Mutating a nanobody against a Nitrosotalea FxLYD domain-containing protein

The target was an FxLYD domain-containing protein from Nitrosotalea, possibly a single domain of it.

Target sequence: MPTFSFSNMTCTEGVGNVLLTGQFNNNDTFYSVIFLKMLIQDKNGNDLATGYGNISDIKPHESKIFHAITRFSGSFSSCTVQVDNVIPK

Starting nanobody, numbered sequentially along the chain: QVQLQESGGGLVQAGGSLRLSCAASGIISSIEYMAWYRQTPGKQRERIAIIASNGITNYVDSVKGRFTISRDDAKNTMYLQMNSLIPEDTAVYYCNLQGWAGSDFGFFWGRGTQVTVSS

This is the structural model for those sequences.
């Protein structure tokens, strides 16, 4: 079982930005903050932009909706998210 | 629409202190985080300090122990207290806010304020 997992992720284009919305699942201890790094890529896997988000006060076995956003205009194929840093209790 | 205005930059001798302010105006529904970035000519902006919605902070190693980010919710203002300044801290400092402006999630930048540290 992974310490952290992501589900129900959607990347949508706005005016001059890309918004990632998703669900973060904590399978570990309490964390005061989970800092997230978002990356969007084209169909060839080239990095197009980097974005950021965070989750606060997440309990063991809790799931929370999160948002991350980056400045970008144009076509993209995928977006991913990873844990950048964590601040425990 | 949300606007950010930095102030408090200027020229300071090495070892000195400055306090930067970032005042937010416009309709802000909620703030998910605020941050300070800095940029030197020819380099990418570097995120140096973050304050999350619950008040927890994080810093890059180069400023840890010298810089303190804080916020005053009554004034809708974020601060960066910069102590023990060194010439390497010379940069344009930008504030950044991510959050909800009405029904839209976005992020917003200030125009920047110059900090120059002389030896």
């Amino acid at each position: 079982m992974p310490t952290f997992s992501f589900s129900n992720m959607t990347c949508t284009e706005g005016v001059g930005n890309v918004l990632l919305t998703g669900q973060f699942n904590n399978n570990d201890t309490f964390y005061s903050v989970i800092f997230l790094k978002m990356l969007i890529q084209d169909k060839n896997g080239n990095d197009l932009a980097t974005g950021y988000g965070n989750i606060s006060d997440i309990k063991p076995h809790e799931s929370k909706i999160f948002h991350a956003i980056t400045r970008f205009s144009g076509s993209f194929s995928s977006c991913t998210v990873q844990v950048d840093n964590v601040i425990p209790k | 629409q949300v606007q950010l205005q930095e102030s408090g930059g200027g020229l300071v001798q090495a070892g000195g202190s400055l306090r930067l302010s970032c005042a937010a105006s416009g309709i802000i529904s909620s703030i998910e985080y605020m941050a300070w970035y800095r940029q030197t000519p020819g380099k990418q902006r570097e995120r140096i300090a973050i304050i999350a919605s619950n008040g927890i902070t994080n810093y890059v190693d180069s400023v840890k122990g010298r810089f303190t980010i804080s916020r005053d919710d009554a004034k809708n203002t974020m601060y960066l207290q910069m102590n023990s300044l060194i010439p390497e801290d010379t940069a344009v400092y930008y504030c950044n806010l991510q959050g909800w402006a009405g029904s839209d999630f976005g992020f917003f930048w200030g125009r920047g304020t110059q900090v120059t540290v002389s030896s």

Every structure and binding outcome described here came from computational prediction, not from measurement.

Step 1 made the binder mutations M34A, A52L, Q98L and W100Y, and the variant ranked lower than the starting design. The changes spanned all three binding loops (CDRs) and included replacing a polar CDR3 amide with a hydrocarbon side chain. Neither design could be placed reliably on the target, so no contact explained the result. The start remained the working design.

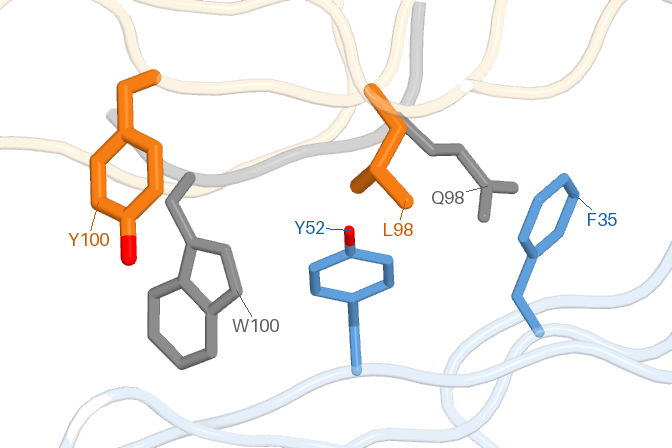
Q98L and W100Y near target F35 and Y52, with the old binder overlaid on the new pose (old side chains gray, new orange, target residues blue). Here and below, any dashes link polar atoms that lie close in one sampled model; a bond that most other predictions lack is treated as absent in the text.

Step 2 combined Y33W, I56F, F105S and F107Y, and predicted affinity decreased. Aromatic bulk was added to CDR1 and CDR2 while CDR3 lost a ring, and the binding geometry stayed uncertain.

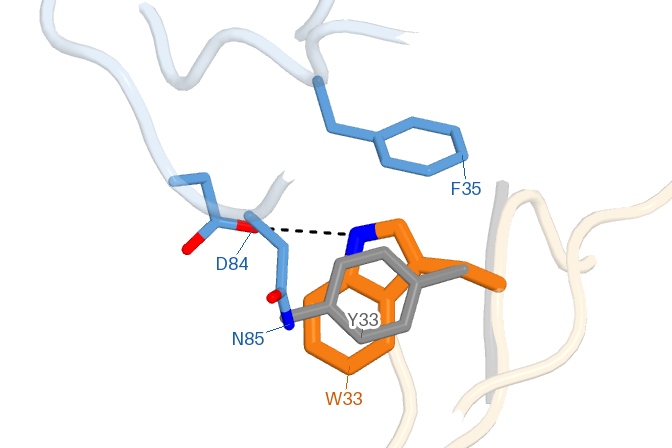
Y33W overlaid in the new pose, with target F35, D84 and N85.

In step 3, E32A, Y33W, A52M and F107T were predicted to weaken binding. They removed a negative charge, enlarged two side chains and put a small polar residue in CDR3. No trustworthy interface emerged to interpret.

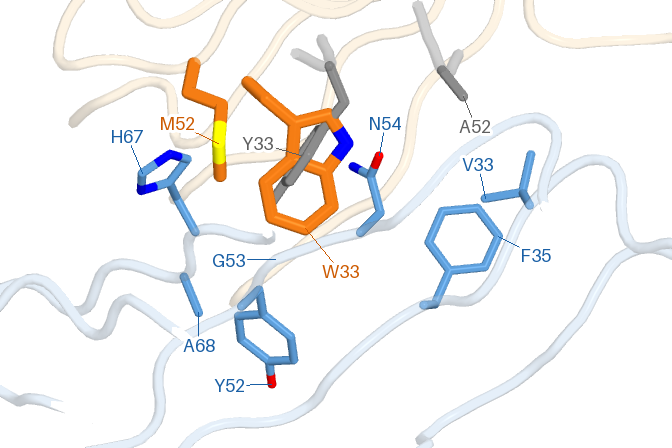
Y33W and A52M beside target V33, F35, Y52 and N54.

Step 4 introduced Y33I, N54K, F105N and F107V, which were predicted to destabilize the complex. The binder gave up three aromatic rings and gained a positive charge in CDR2, with its placement still unresolved.

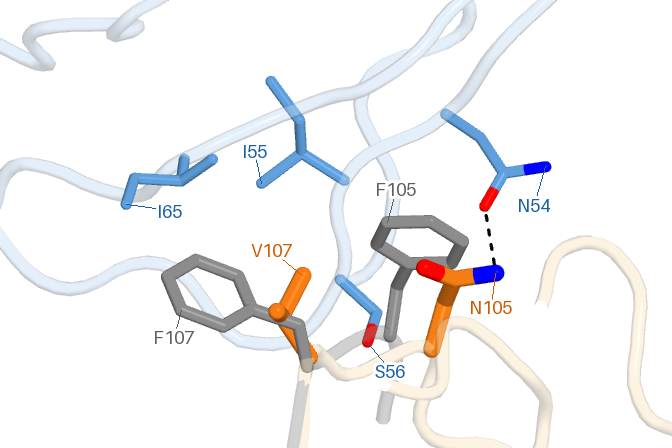
F105N and F107V overlaid in the new pose, with target N54, I55, S56 and I65.

Step 5 tested F105I alone, and it ranked lower. This CDR3 position stayed hydrophobic, so the ring's size or flat shape may have mattered, although the structures were too uncertain to show how.

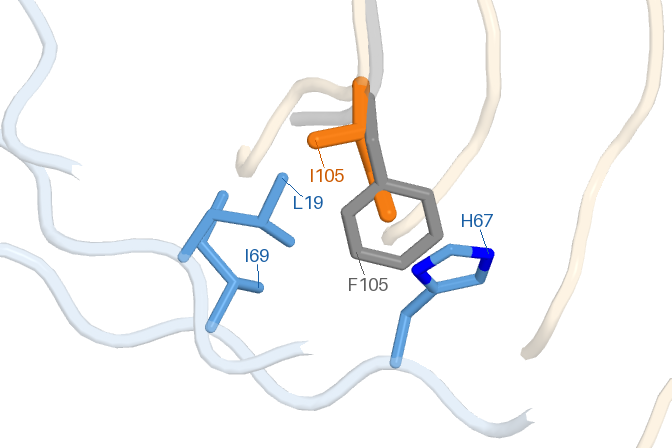
F105I beside target L19, H67 and I69.

Step 6, with Y33H, I56V, N58D and F105G, left predicted affinity about the same and was not kept. Losing the ring at binder position 105 carried no net cost in this combination, for reasons the ill-defined complex could not reveal.

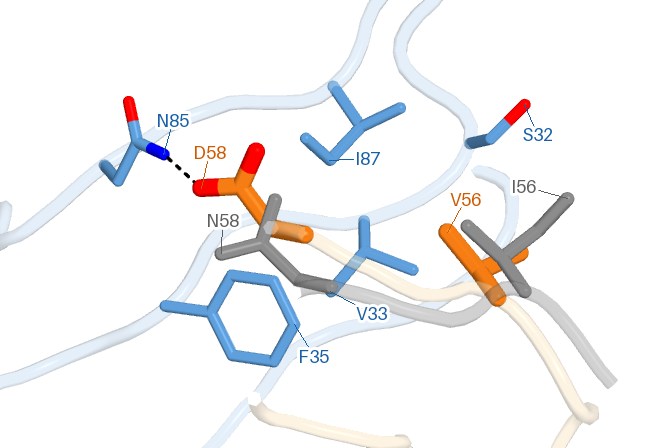
I56V and N58D with target V33, F35, N85 and I87.

In step 7, the binder mutation N54D was predicted to weaken binding. It turned a neutral CDR2 amide into a similarly sized acid that cannot normally donate a side-chain hydrogen bond. No dependable contacts were available to explain the loss.

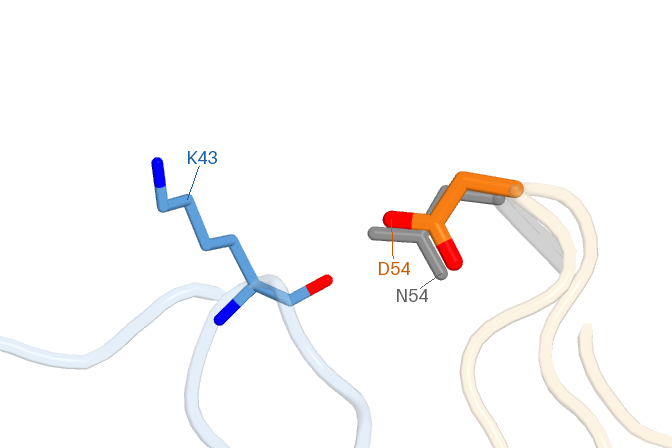
N54D overlaid in the new pose, with target K43.

Step 8 brought in E32D, Y33W, A52W and F105N, and ranked lower. With two bulky tryptophans added across CDR1 and CDR2, the model still settled on no clear binding mode.

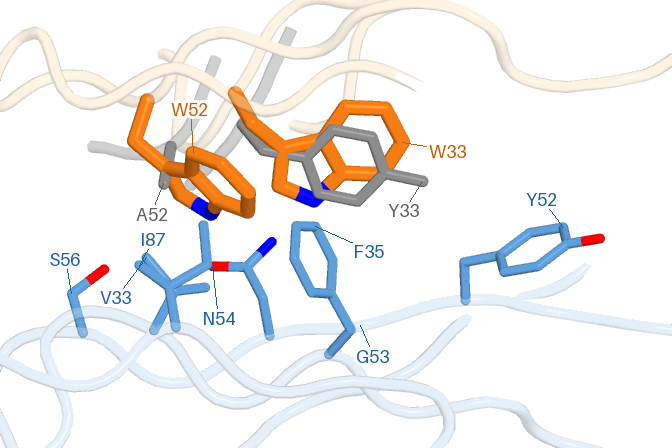
A52W and Y33W among target V33, F35, Y52 and N54.

Step 9 isolated Y33W, and the ranking hardly moved. A larger CDR1 ring did not resolve the placement, and the start remained the working design.

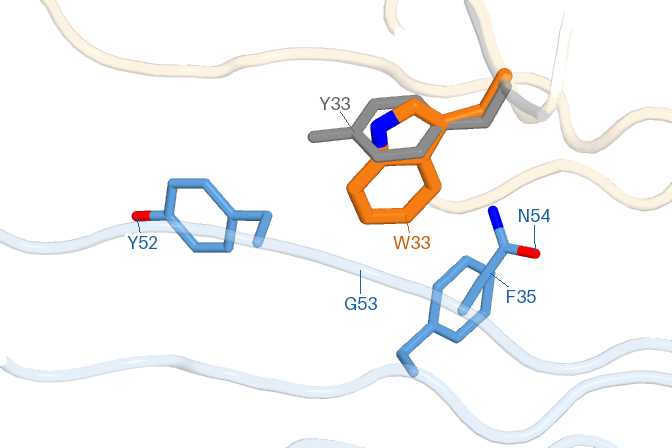
Y33W beside target F35, Y52, G53 and N54.

With E32I and I50H in step 10, predicted affinity decreased. CDR1 became more hydrophobic and CDR2 more polar, but neither change could be tied to a credible contact.

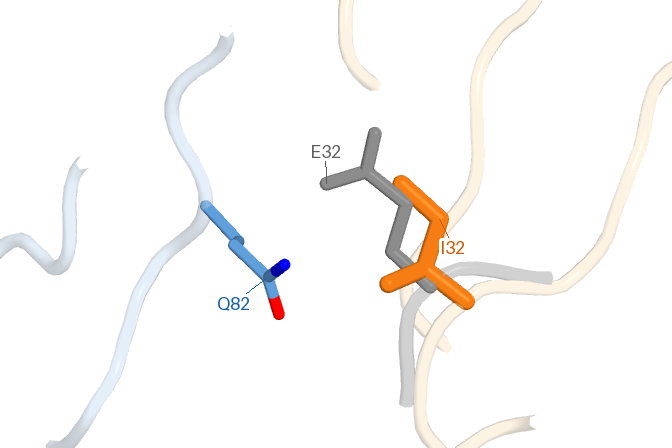
E32I overlaid in the new pose, with target Q82.

Step 11 paired I50R with F107A and was predicted to destabilize the complex. Two large hydrophobic side chains became a long cation and a methyl group, and the interface remained undefined.

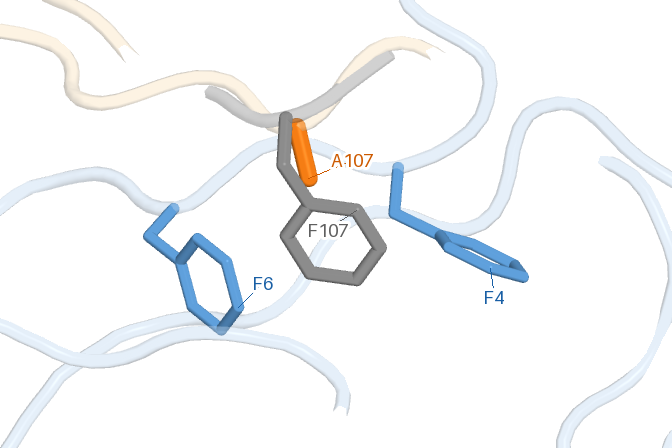
F107A overlaid in the new pose, with target F4 and F6.

Step 12, A52D with F107Y, ranked lower. It added an acid to CDR2 and a hydroxyl to CDR3, again without a structure firm enough to supply a reason.

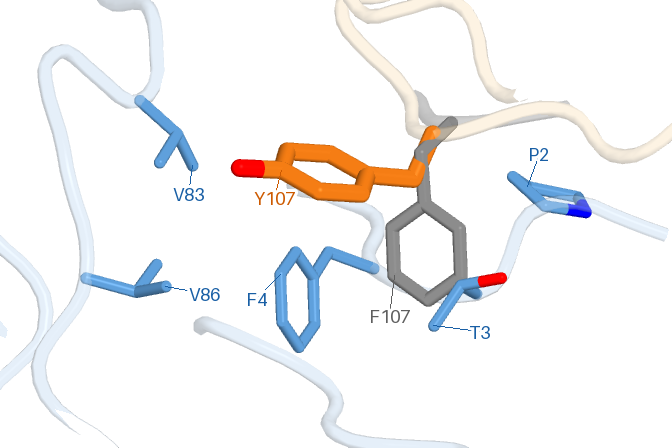
F107Y overlaid in the new pose, with target P2, F4, V83 and V86.

Step 13 tested F107L alone, and predicted affinity increased greatly. The binder now took up a well-defined position on the target's strands, with L107 of CDR3 resting against target I69, T70 and R71. Leucine is hydrophobic like phenylalanine but smaller and more flexible, so it may have fitted where the rigid ring could not. The earlier tyrosine, threonine, valine and alanine at this position had all come with other mutations, leaving their own effects unknown. The F107L variant became the working design.

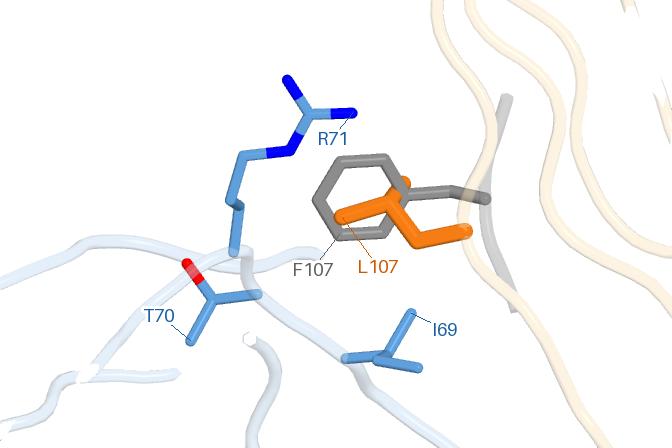
F107L with target I69, T70 and R71.

In step 14, N58A made little difference to predicted affinity. Both asparagine and alanine at this CDR2 position lay against target F35, suggesting that the amide contributed little. The working design kept N58.

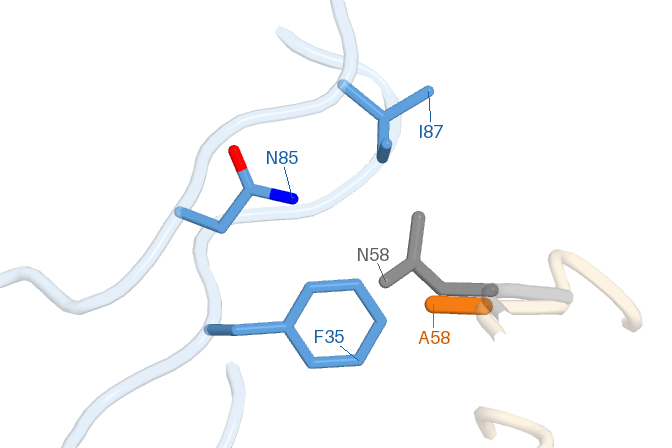
N58A beside target F35, N85 and I87.

Step 15 combined E32D and Y33Q in CDR1 and was predicted to strengthen binding. Binder E32 had only grazed target N54 and H67, whereas the shorter D32 hydrogen-bonded to target N54, including through the backbone. Binder Y33 had leaned on target Y52, and Q33 exchanged that contact for a hydrogen bond to target N54. An asparagine amide both donates and accepts hydrogen bonds, which probably made polar partners of the right length a good match here. The two effects were not separated, and both mutations joined the working design.

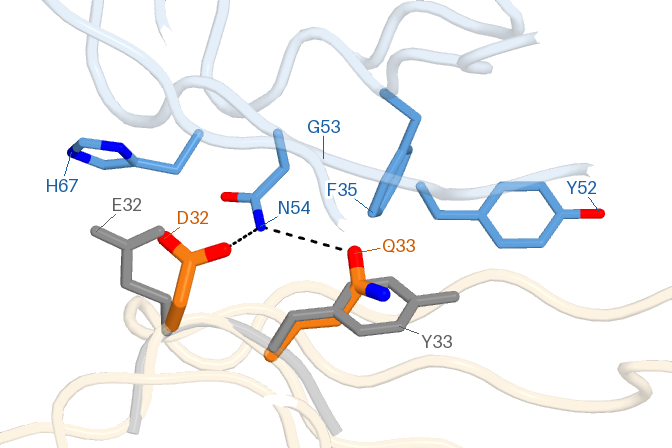
Y33Q and E32D with target F35, Y52, N54 and H67.

Step 16 made N54R, N58F, Q98S and W100H, and the variant ranked far lower. In CDR2, binder N54 had hydrogen-bonded to target D57 and the backbone of target S32 while touching target S56. Arginine formed a salt bridge with D57 but lost the S32 and S56 contacts. F58 simply kept the contact with target F35. In CDR3, the short S98 lost glutamine's hydrogen bond to the backbone of target Y52 and scarcely reached target I69, and H100 only brushed target H67, where tryptophan had packed. Binder R45 also came close to the like-charged target R71. These costs apparently outweighed the salt bridge, though no single mutation could be blamed. None was kept.

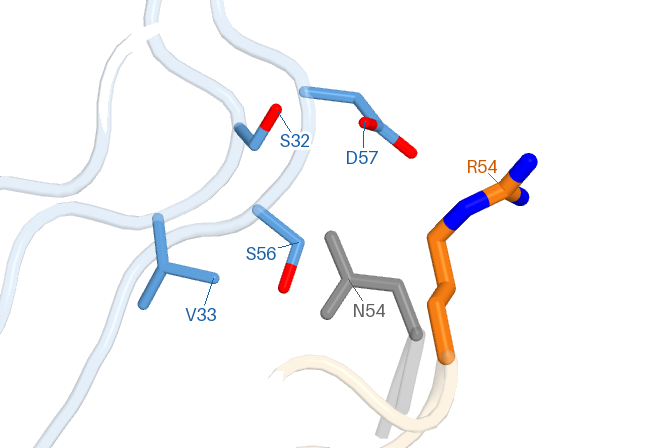
N54R with target S32, V33, S56 and D57.

In step 17, I56A, T57A, N58Y and S103G were predicted to stabilize the complex. In CDR2, Y58 retained the contact with target F35 and extended to target N85, packing against it and forming a hydrogen bond. A56 still met target V33 but gave up isoleucine's contacts with target S32 and I87, while A57 newly skimmed I87. Position 103 in CDR3 had no lasting contact before or after. Elsewhere, binder N54 gained a hydrogen bond to target S32, framework W109 settled against target R71, and binder A52 lost touch with target V33. Tyrosine's ring and hydroxyl plausibly suited the neighboring aromatic and amide groups, but its share of the gain was not isolated. All four mutations entered the working design.

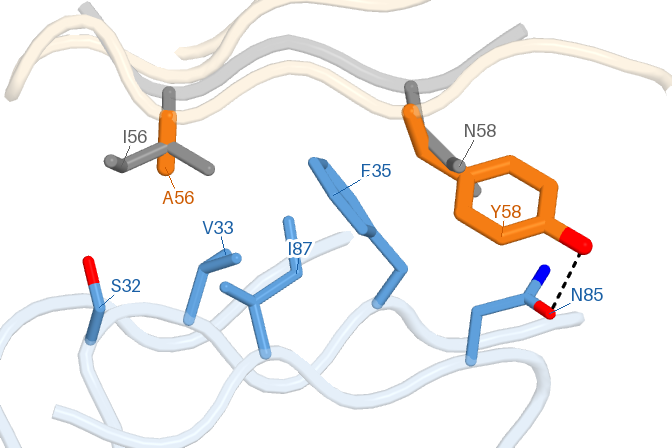
I56A and N58Y with target S32, V33, F35, N85 and I87.

Step 18 introduced D32E, Q33F, Y58A and F105P, and predicted affinity decreased sharply. Binder E32 kept only the backbone hydrogen bond to target N54, and F33 lay on target Y52 and G53 instead of bonding to that asparagine. A58 still touched target F35 but lost target N85. In CDR3, F105 had spanned target L19, H67 and I69, whereas proline reached only L19. Packing of binder N54 against target D57, and of binder W109 against target R71, also disappeared. The drop likely reflected combined losses across the three loops, and the working design was unchanged.

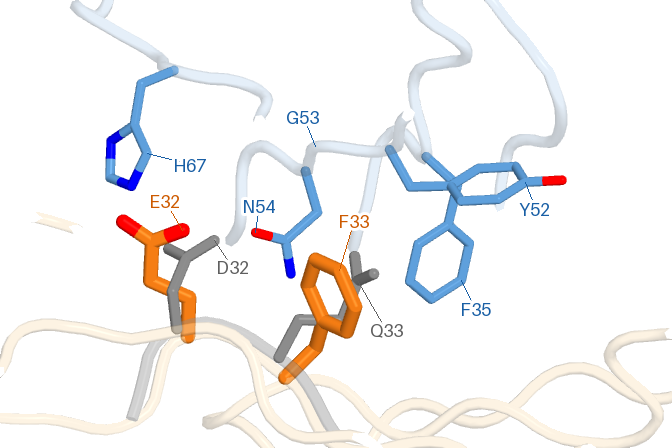
Q33F and D32E beside target Y52, G53, N54 and H67.

In step 19, D32I and F105L were predicted to weaken binding greatly. Binder I32, whose side chain cannot hydrogen-bond, lost aspartate's bonds to target N54 and made only glancing contact with it. L105 met the same target residues as phenylalanine had: L19, H67 and I69. The contacts pointed to position 32 as the likelier cause, although a cost from losing the ring could not be excluded. Neither mutation was kept.

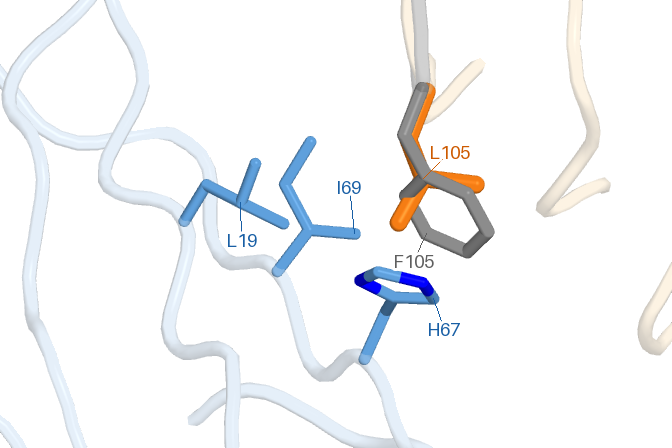
F105L with target L19, H67 and I69.

The best design overall was the working design from step 17, carrying E32D, Y33Q, I56A, T57A, N58Y, S103G and F107L. It ranked far higher than the start, and its interface was predicted with confidence.

Final sequence: QVQLQESGGGLVQAGGSLRLSCAASGIISSIDQMAWYRQTPGKQRERIAIIASNGAAYYVDSVKGRFTISRDDAKNTMYLQMNSLIPEDTAVYYCNLQGWAGGDFGLFWGRGTQVTVSS

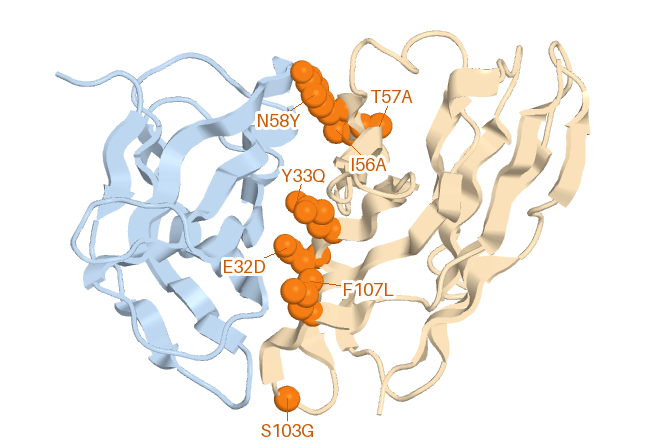
The whole final complex, with the target pale blue, the binder pale orange and side chains that differ from the start as orange spheres.

Against this target, the predictions favored hydrophobic CDR3 side chains laid across the strands. Leucine at binder position 107, against target I69 and T70, was the one gain traced to a single mutation. Around it, binder F105 covered target L19, H67 and I69, W100 met target H67, and framework W109 met target R71. In CDR2, binder I50, A52 and Y58 gathered around target F35, with the tyrosine also bonding to target N85, and a small A56 sufficed beside target V33.

The predictions also favored polar side chains of suitable reach: binder D32 and Q33 for target N54, binder N54 for target S32 and D57, and binder Q98 for the backbone of target Y52. Framework R47 rested on target Y52 and formed a salt bridge with target D84.

The changes to avoid, judged mostly from combined mutations, were hydrophobic replacements for binder D32 and Q33, a charged residue at binder position 54, and smaller side chains at 98, 100 or, in most variants, 105. Simply adding aromatic bulk to CDR1 brought no predicted benefit.